The target is an HTH hxlR-type domain-containing protein from Pseudomonadota. The site is a largely nonpolar surface formed by helices and a neighbouring loop, with a few charged side chains alongside. The design is a helical minibinder of 94 residues.

Target sequence: MRDLPKRPPLDPCPIEEVIAVVGGKWKARILLFLAAGPVALAGLRAHLPRAAKPVLLKQLAALEADGLVESMAIARGQAQVREYRLSADGKALVEHLALLLPWALPRLRARGEDWTAPDVPGQTTGLLIPA

Starting binder sequence: SEQEREERRNFASSLRRTTEAFREVAAEPDPRRRAEMREALVWALKVVLAMYSPRFQIDFLGRLAERMRREGDEDSARALSELRARVIEEEAAQ

In silico complex, binder last:
């Protein structure tokens, strides 16, 4: 069966790149959460309990492919645990996204949406690596 | 060190950019909308500052709160001072 035709691609636009890398329910939430430091998948699942594990892994893989998130396996006792962290590009993107929030929150609340600022974790879960 | 020089450069530019953001909030004439914008900006700042050392956070928030107080924005200055106090408490508990 042939694929249905899609609209022809438009010329590249930088704003569409932003939409592509942060779009959907989960990517921006993951990026903002990682600002506090590296976390294992369990930490992400605790913060985003409505996202199924396969969904989070797919989003993390996409963020890694876009160069915004990095991961490494670290030893934790007898097991290996994968930690995720922002790349330098990911940190820069988070700083830009954060500047949108004063514009966005009043608009969200004008629509009647409730929002309470989540706690920002004060601690990291990663191991210190000597220089 | 190169790390310290990078943070120092980021400090000054971030302080200028963040000060301008608080000035935009202060310029909002509707007090309910202004309070909502401030709430969002303070939270956004907490998120971004988590990427930096506790010393950076404490110094940044102190200078920013002082600027807002000098400009007569007491609501922002108080929110920033409260955030700074929490960072100090968390650092002392580590």
């Amino acid at each position: 069966m042939r694929d249905l035709p899609k609209r022809p691609p438009l010329d590249p636009c930088p704003i569409e790149e932003v939409i592509a890398v942060v779009g959907g329910k989960w990517k921006a939430r993951i990026l903002l959460f990682l600002a506090a430091g590296p976390v294992a998948l369990a930490g992400l699942r605790a913060h985003l309990p409505r996202a199924a594990k396969p969904v989070l892994l797919k989003q993390l893989a996409a963020l890694e492919a876009d160069g915004l998130v990095e991961s490494m396996a670290i030893a934790r006792g007898q097991a290996q645990v994968r930690e995720y962290r922002l790349s330098a590009d990911g940190k820069a993107l988070v700083e830009h996204l954060a500047l949108l929030l004063p514009w966005a929150l009043p608009r969200l609340r004008a629509r009647g949406e409730d929002w309470t600022a989540p706690d920002v974790p004060g601690q990291t879960t990663g191991l210190l690596i000597p220089a | 060190s190169e790390q310290e020089r990078e943070e120092r450069r980021n400090f000054a530019s971030s302080l200028r950019r963040t000060t301008e953001a608080f000035r935009e909030v202060a310029a909002e004439p509707d007090p309910r909308r202004r309070a909502e914008m401030r709430e969002a900006l303070v939270w956004a700042l907490k998120v971004v500052l988590a990427m930096y050392s506790p010393r950076f956070q404490i110094d940044f928030l102190g200078r920013l709160a002082e600027r807002m107080r000098r400009e007569g924005d007491e609501d922002s200055a108080r929110a920033l001072s409260e955030l700074r106090a929490r960072v100090i408490e968390e650092e002392a508990a580590q």

All structures and outcomes here are computed rather than measured, with changes in binding taken from how a structure predictor rates each variant's interface.

At the start, binder helix 2 makes most of the contacts. It lies along the target's helical stretch from Lys91 to Arg109 and also reaches target Leu32, Ala35, Ala36 and the loop from Trp115 to Val120. Each candidate is made from the best design so far, called the reference, and compared with it. Swaps are always in the binder.

The first candidate is Ala44→Leu, in helix 2, where the alanine rests against target Ala98 and Leu101. Computed binding goes down sharply. The binder can no longer be placed reliably, so there are no new contacts to read. A likely reason is that leucine is too bulky for the space between the helices.

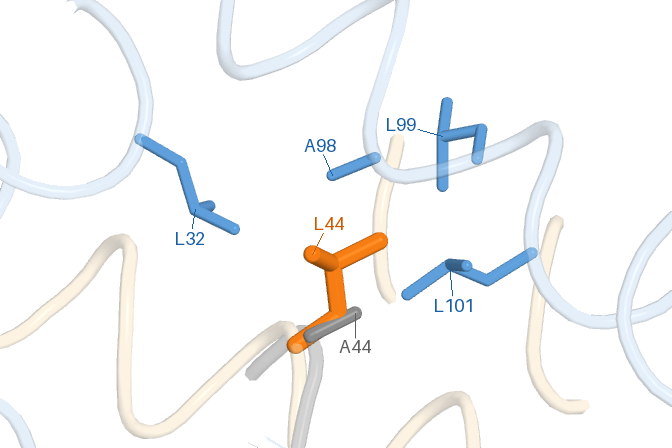
Ala44→Leu near target Leu32, Ala98, Leu99 and Leu101, with the old side chain in gray, the new one in orange and target residues in blue. These views use one predicted model apiece and draw its polar contacts as dashes; the text goes by what most predictions agree on, which may be fewer bonds.

Ala44→Gly removes the methyl group that meets target Ala98 and Leu101. Computed binding goes up sharply, and this candidate becomes the reference. Glycine only grazes those residues, while binder Met51 gains a backbone-to-backbone hydrogen bond with target Ala35. Taken with the leucine result, this suggests that having no side chain here lets helix 2 settle more snugly against the target.

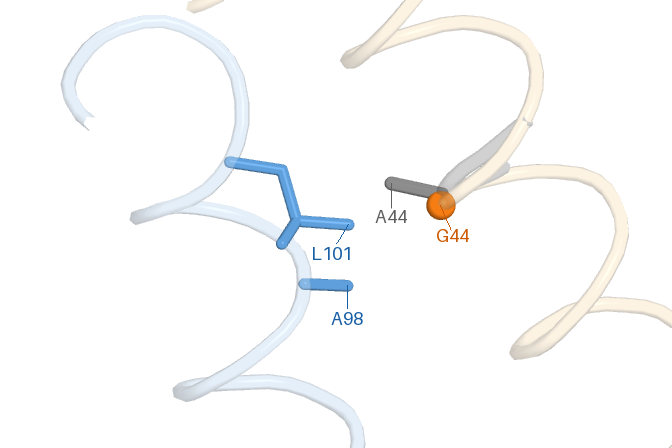
Ala44→Gly beside target Ala98 and Leu101.

Ser13→Gly changes a helix 1 residue that has no consistent contact with the target. The swap is predicted to be neutral and is not kept. Glycine makes no contact either, and any added flexibility in the helix seems to matter little.

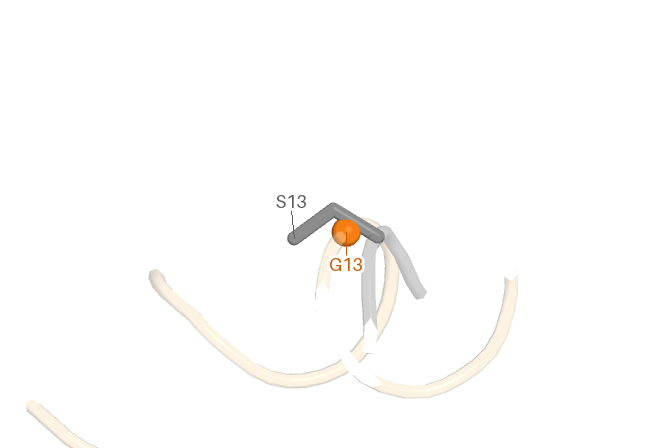
Ser13→Gly, with no target residue near enough to show.

Val42→Phe in helix 2 comes paired with Phe60→Leu in helix 3. Neither original residue engages the target. The candidate scores above the reference, and both swaps are carried forward.

The new side chains also stay off the target, but the binder shifts its position. In helix 1, Glu6 now lies against target Lys91 and forms a salt bridge with it, and Ser14 hydrogen-bonds to target Glu95. Binder Glu36 leaves target Arg109, and binder Tyr52 loses its hydrogen bond to Glu95. Repacking within the binder may present helix 1 differently, though neither swap can be credited alone.

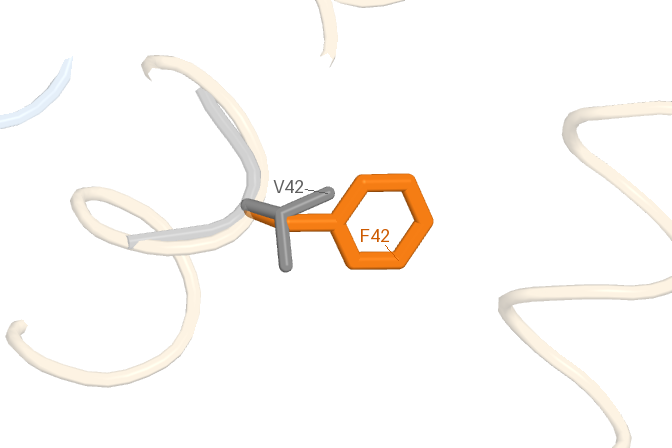
Val42→Phe, with no target residue within drawing distance.

The next candidate combines Arg33→His and Ala40→Leu, both in helix 2. Arg33 leans on target Pro106, and Ala40 nestles among target Leu101, Pro102 and Leu105. The pair is predicted to be strongly deleterious and yields no dependable model of the complex. Crowding at position 40 is a plausible cause, but the loss of arginine's long reach could also contribute.

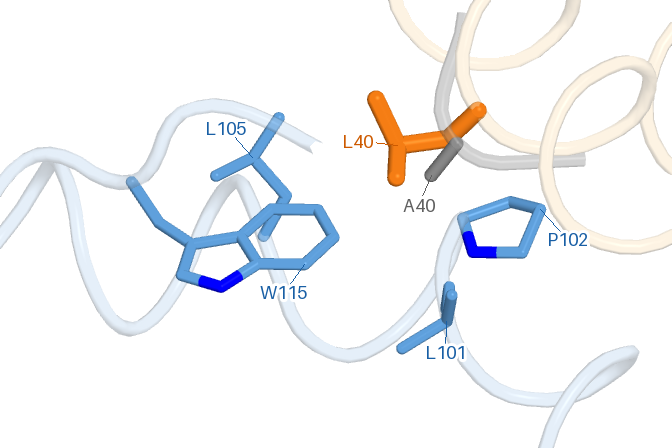
Ala40→Leu among target Leu101, Pro102, Leu105 and Trp115.

Ser81→Ala alters a helix 4 position with no lasting target contact. Computed binding is essentially unchanged, so serine stays. The alanine is also out of contact, which fits the flat result. Elsewhere, binder Lys46 picks up target Ile129, and binder Glu6 loses its close packing against target Lys91.

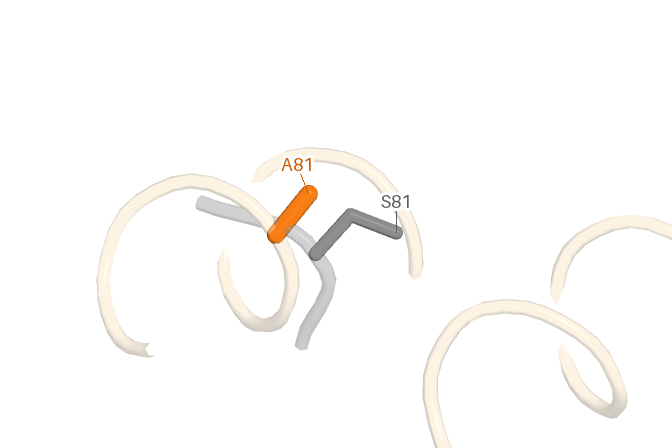
Ser81→Ala, with no target residue close enough to appear.

Glu6→Trp and Ala50→Phe introduce aromatic rings into helices 1 and 2. Glu6 has been packed against target Lys91 in a salt bridge, and Ala50 touches target Ala36. The candidate scores level with the reference and is set aside.

Trp6 lies against target Ala88 and Lys91, and Phe50 keeps target Ala36 while reaching Val120 and Gln123. Binder Gln3 also gains a hydrogen bond to Lys91. These additions may merely offset the lost salt bridge: touching more of the target does not by itself raise predicted binding.

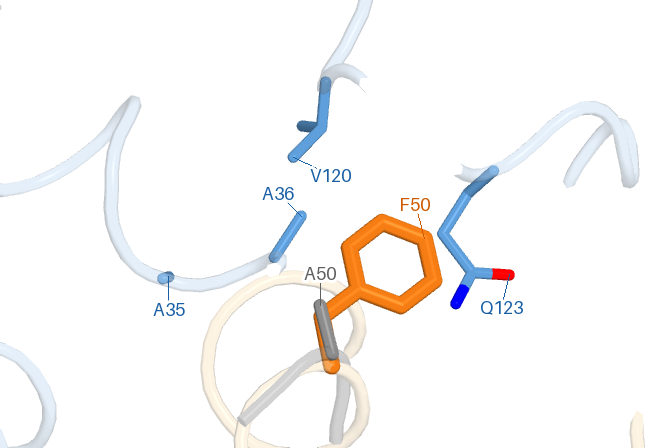
Ala50→Phe with target Ala35, Ala36, Val120 and Gln123.

Leu41→Glu, Ser53→Asn and Glu90→Phe arrive together. Leu41 in helix 2 sits against target Pro102, Ser53 is in a loop with no regular target partner, and Glu90 in helix 4 skims target Thr124 and Leu127. The combination is computed to be highly unfavorable, and the binder's placement becomes uncertain. Putting a carboxylate against a nonpolar proline ring is a reasonable suspect, although this candidate cannot separate the swaps.

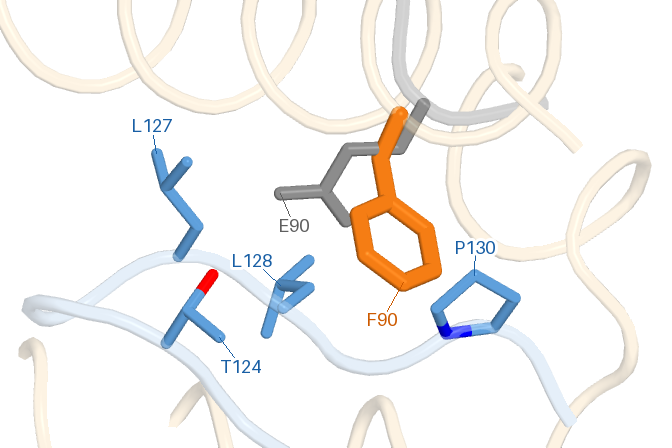
Glu90→Phe, overlaid on the reference pose, near target Thr124, Leu127, Leu128 and Pro130.

Val48→Pro replaces a helix 2 residue that presses against target Glu95. Computed binding falls steeply, and no trustworthy bound arrangement emerges. Proline lacks the amide hydrogen needed for helical hydrogen bonding, so it probably distorts the helix that carries most of the interface.

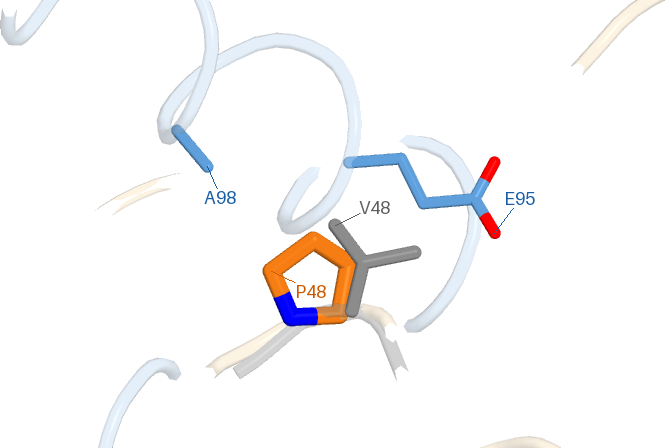
Val48→Pro next to target Glu95 and Ala98.

Glu6→Asp keeps the negative charge but shortens the side chain that pairs with target Lys91. The predicted effect is neutral, and glutamate is retained. Aspartate holds no stable contact with the target, which suggests that this salt bridge contributes little, as is common for ion pairs exposed to water.

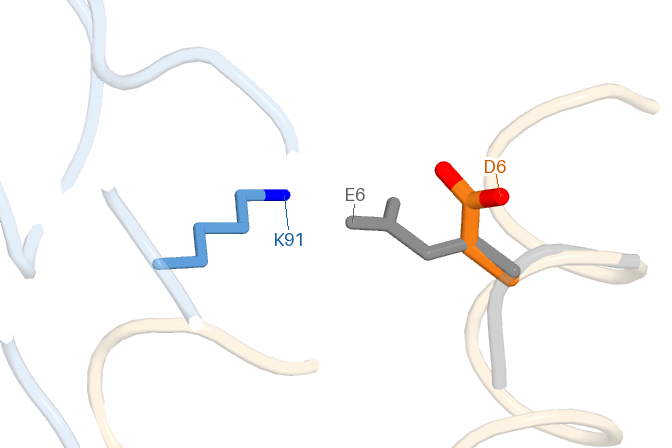
Glu6→Asp with target Lys91.

Another candidate joins Ser13→Gly, Trp43→Tyr and Glu89→Arg. In the current reference, Ser13 brushes target Glu95, and Glu89 in helix 4 has no target partner. Trp43 in helix 2 fits against target Leu101, Trp115, Ala117 and Pro118. The set is predicted to be beneficial and becomes the reference.

Tyr43 keeps the tryptophan's partners and adds target Val120. Gly13 still only brushes Glu95, and Arg89 stays out of contact. Binder Glu36 regains target Arg109, while binder Val25 loses target Pro102. The smaller aromatic ring may suit this pocket better, and the glycine swap was neutral alone on an earlier reference. Still, the tyrosine is not tested separately, and the charge reversal at position 89 could act indirectly.

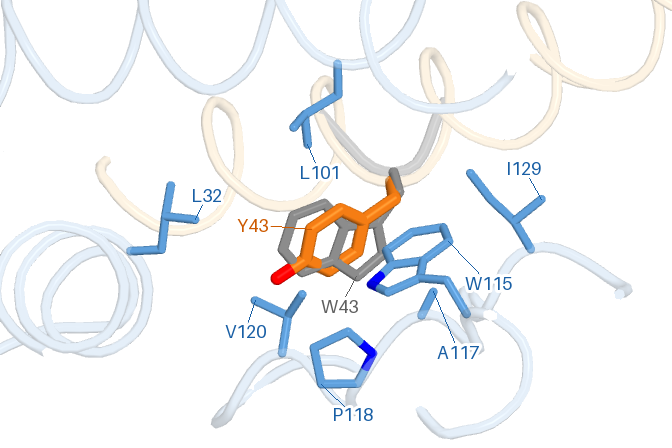
Trp43→Tyr amid target Leu32, Leu101, Trp115, Ala117, Pro118, Val120 and Ile129.

Glu39→Asp is tried with Leu83→Phe. Glu39 in helix 2 lies on target Leu105 and forms a salt bridge with target Arg109, while Leu83 in helix 4 meets target Leu127. The candidate scores below the reference.

Neither replacement keeps a steady hold on the target. Binder Glu36 also loses its packing with target Pro106, as does binder Arg86 with target Gly126. Aspartate is probably too short to do both of glutamate's jobs, and a rigid phenyl ring may not fit where leucine does. Either swap could account for the drop.

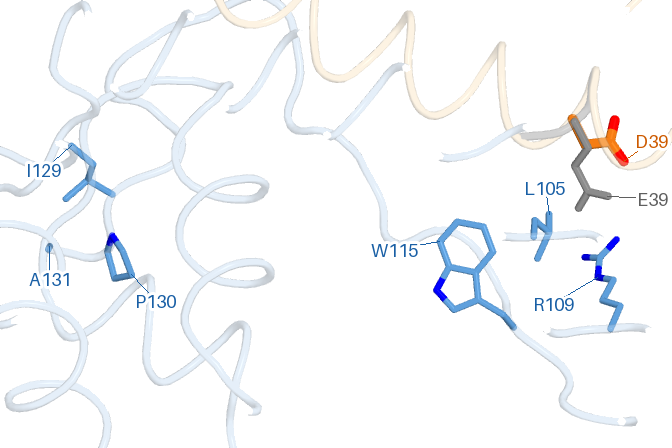
Glu39→Asp near target Leu105, Arg109, Trp115 and Ile129.

Ala50→Tyr and Met51→Tyr, at the end of helix 2, accompany Glu90→Asn in helix 4. Ala50 touches target Ala36, and Glu90 touches target Thr124. Met51 is tucked among target Ala35, Leu86, Lys91, Val94 and Glu95, with its backbone hydrogen-bonded to that of Ala35. Computed binding goes down by a wide margin.

Tyr50 contacts Ala35 and Ala36, but Tyr51 retains only Lys91 and loses the backbone bond. Asn90 just grazes target Leu128. Binder Val48 gains target Leu99, and binder Tyr43 loses target Val120. The likeliest reading is that a flat ring cannot follow flexible methionine into its niche, though the other swaps may share the cost.

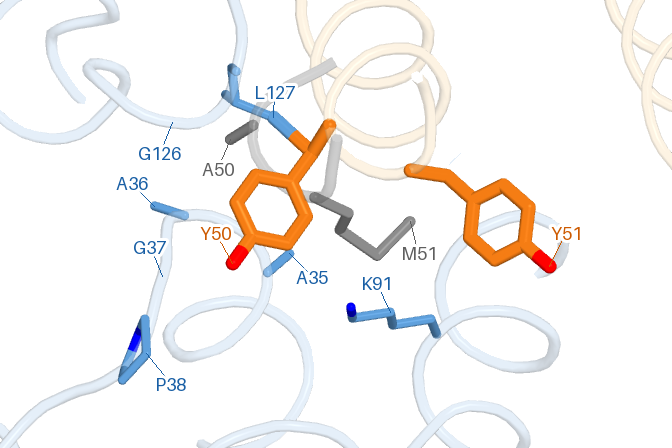
Ala50→Tyr and Met51→Tyr with target residues including Ala35, Ala36, Lys91 and Leu127.

Arg38→Glu reverses a charge at a helix 2 position without a target contact, and Tyr52→Lys changes a loop residue that lightly touches target Glu95. Together they leave computed binding about where it was, and neither is kept. Glu38 remains off the target. Lys52 forms a salt bridge with Glu95 while the one between binder Glu6 and target Lys91 disappears, perhaps an exchange of similarly modest interactions.

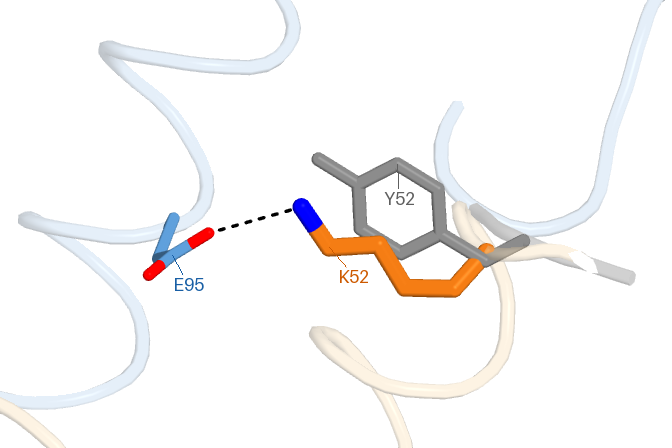
Tyr52→Lys beside target Glu95.

Phe42→Leu, Gly44→Pro and Glu90→Met make up the next candidate. Phe42 has no persistent target contact, Gly44 skims target Ala98, and Glu90 rests on target Thr124. It scores far below the reference, with no reliable docking to inspect. Proline is the probable cause, since it both adds bulk at a tight spot and interrupts helix 2, but its effect is not isolated.

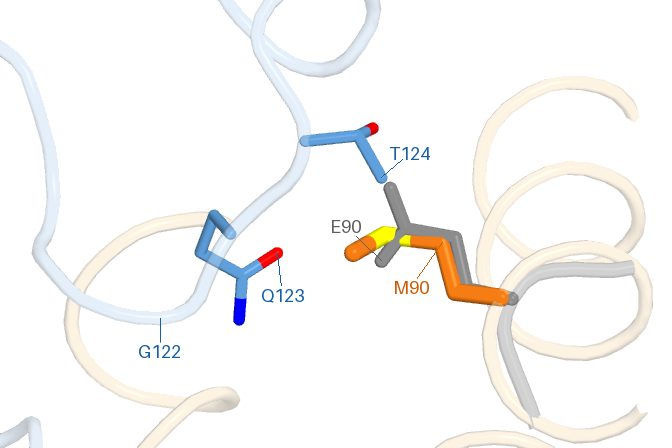
Glu90→Met, superimposed on the reference pose, near target Gly122, Gln123 and Thr124.

Phe42→Met and Gly44→Tyr are combined with Arg86→Tyr. As before, Phe42 is off the target and Gly44 is just within reach of target Ala98. Arg86 in helix 4 lies against target Gly126 and hydrogen-bonds to its backbone. The result is computed to be strongly unfavorable.

Met42 makes no contact, Tyr44 presses on target Ala98 and Leu99, and Tyr86 trades Gly126 for target Leu127. The binder moves, losing the Glu6 salt bridge to target Lys91 and the packing of Thr18 on target Leu99 and Glu36 on target Pro106. Binder Tyr52 regains its hydrogen bond to target Glu95. A ring at position 44 may wedge the helices out of alignment, consistent with the leucine result, though losing the Arg86 hydrogen bond could matter too.

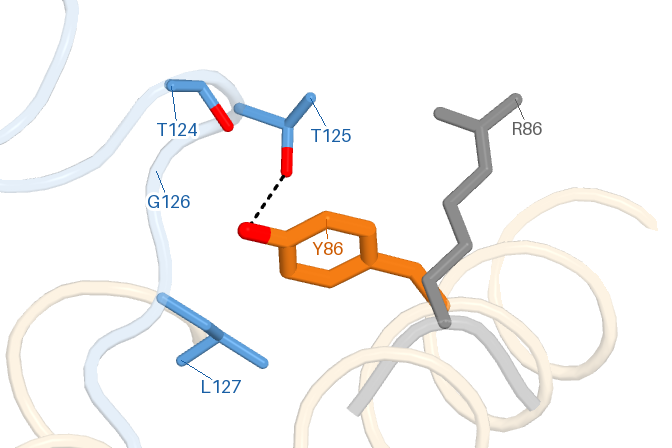
Arg86→Tyr alongside target Thr124, Thr125, Gly126 and Leu127.

Lys46→Leu changes a helix 2 residue that lies against target Leu127 and Leu128 and hydrogen-bonds to their backbone. The swap is predicted to be neutral, and lysine stays. Leucine keeps only the Leu127 packing, and binder Arg86 stops packing against target Gly126. The lost contacts do not explain why the prediction holds steady.

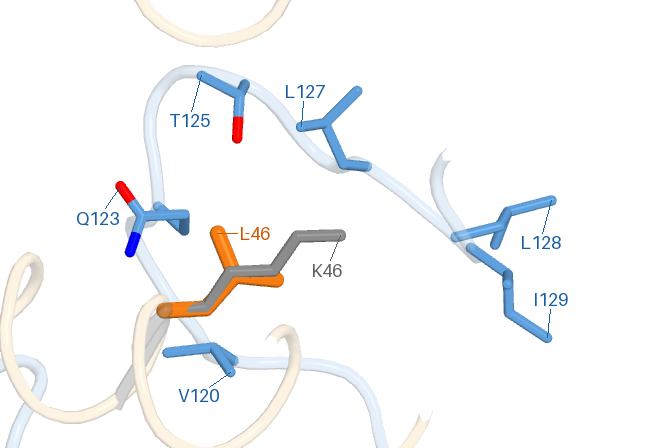
Lys46→Leu with target Val120, Gln123, Thr125, Leu127, Leu128 and Ile129.

Leu41→Glu now appears alone, at the helix 2 position that meets target Pro102. Computed binding drops heavily. Glutamate still touches Pro102, but binder Thr18, Met37 and Tyr43 lose target Leu99, Pro106 and Val120, respectively. Binder Arg17 gains Leu99, and binder Val47 gains target Leu32.

A charge in this nonpolar setting is probably costly to strip of water and unsettles the surrounding packing. This swap could therefore be enough to explain the earlier candidate that contained it.

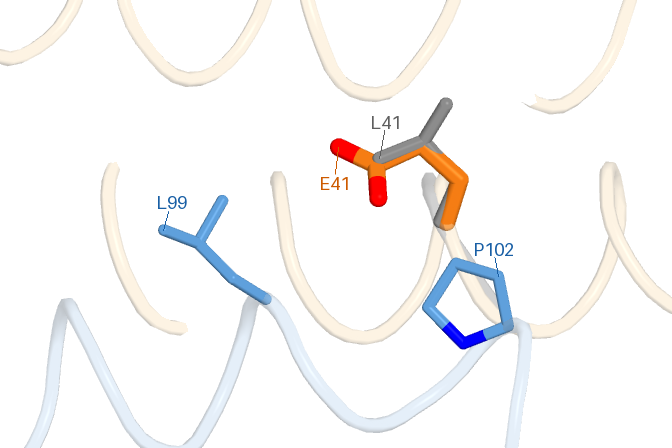
Leu41→Glu near target Leu99 and Pro102.

The best design overall carries Ser13→Gly, Val42→Phe, Trp43→Tyr, Ala44→Gly, Phe60→Leu and Glu89→Arg. It scores far above the starting binder, and its interface is predicted with confidence.

Final binder sequence: SEQEREERRNFAGSLRRTTEAFREVAAEPDPRRRAEMREALFYGLKVVLAMYSPRFQIDLLGRLAERMRREGDEDSARALSELRARVIREEAAQ

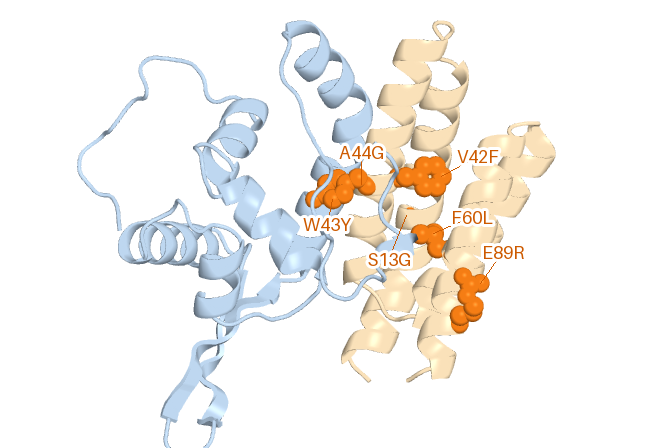
The whole final complex, with the target in pale blue, the binder in pale orange and side chains that differ from the start as orange spheres.

For this target, the predictions favor an unbroken binder helix 2 lying close against target Ala98, Leu101, Pro102 and Leu105. The clearest preferences, each supported by a single swap, are glycine at binder position 44 and nonpolar leucine over glutamate at 41. Combined swaps point less firmly to a small residue at 40, tyrosine at 43 against the target's Trp115 loop, flexible methionine at 51, and glutamate at 39 to reach target Arg109.

Around that core, binder helix 1 meets target Lys91, Glu95 and Leu99, and binder Leu83, Arg86 and Glu90 meet the target's Thr124 to Leu127 segment. Binder positions 6 and 46 tolerate the swaps tried, and changes off the interface, such as Phe42 with Leu60, can raise computed binding. The predictions argue against bulk at 44 and probably at 40, a negative charge at 41, proline within helix 2 and, more tentatively, a rigid ring in place of Met51.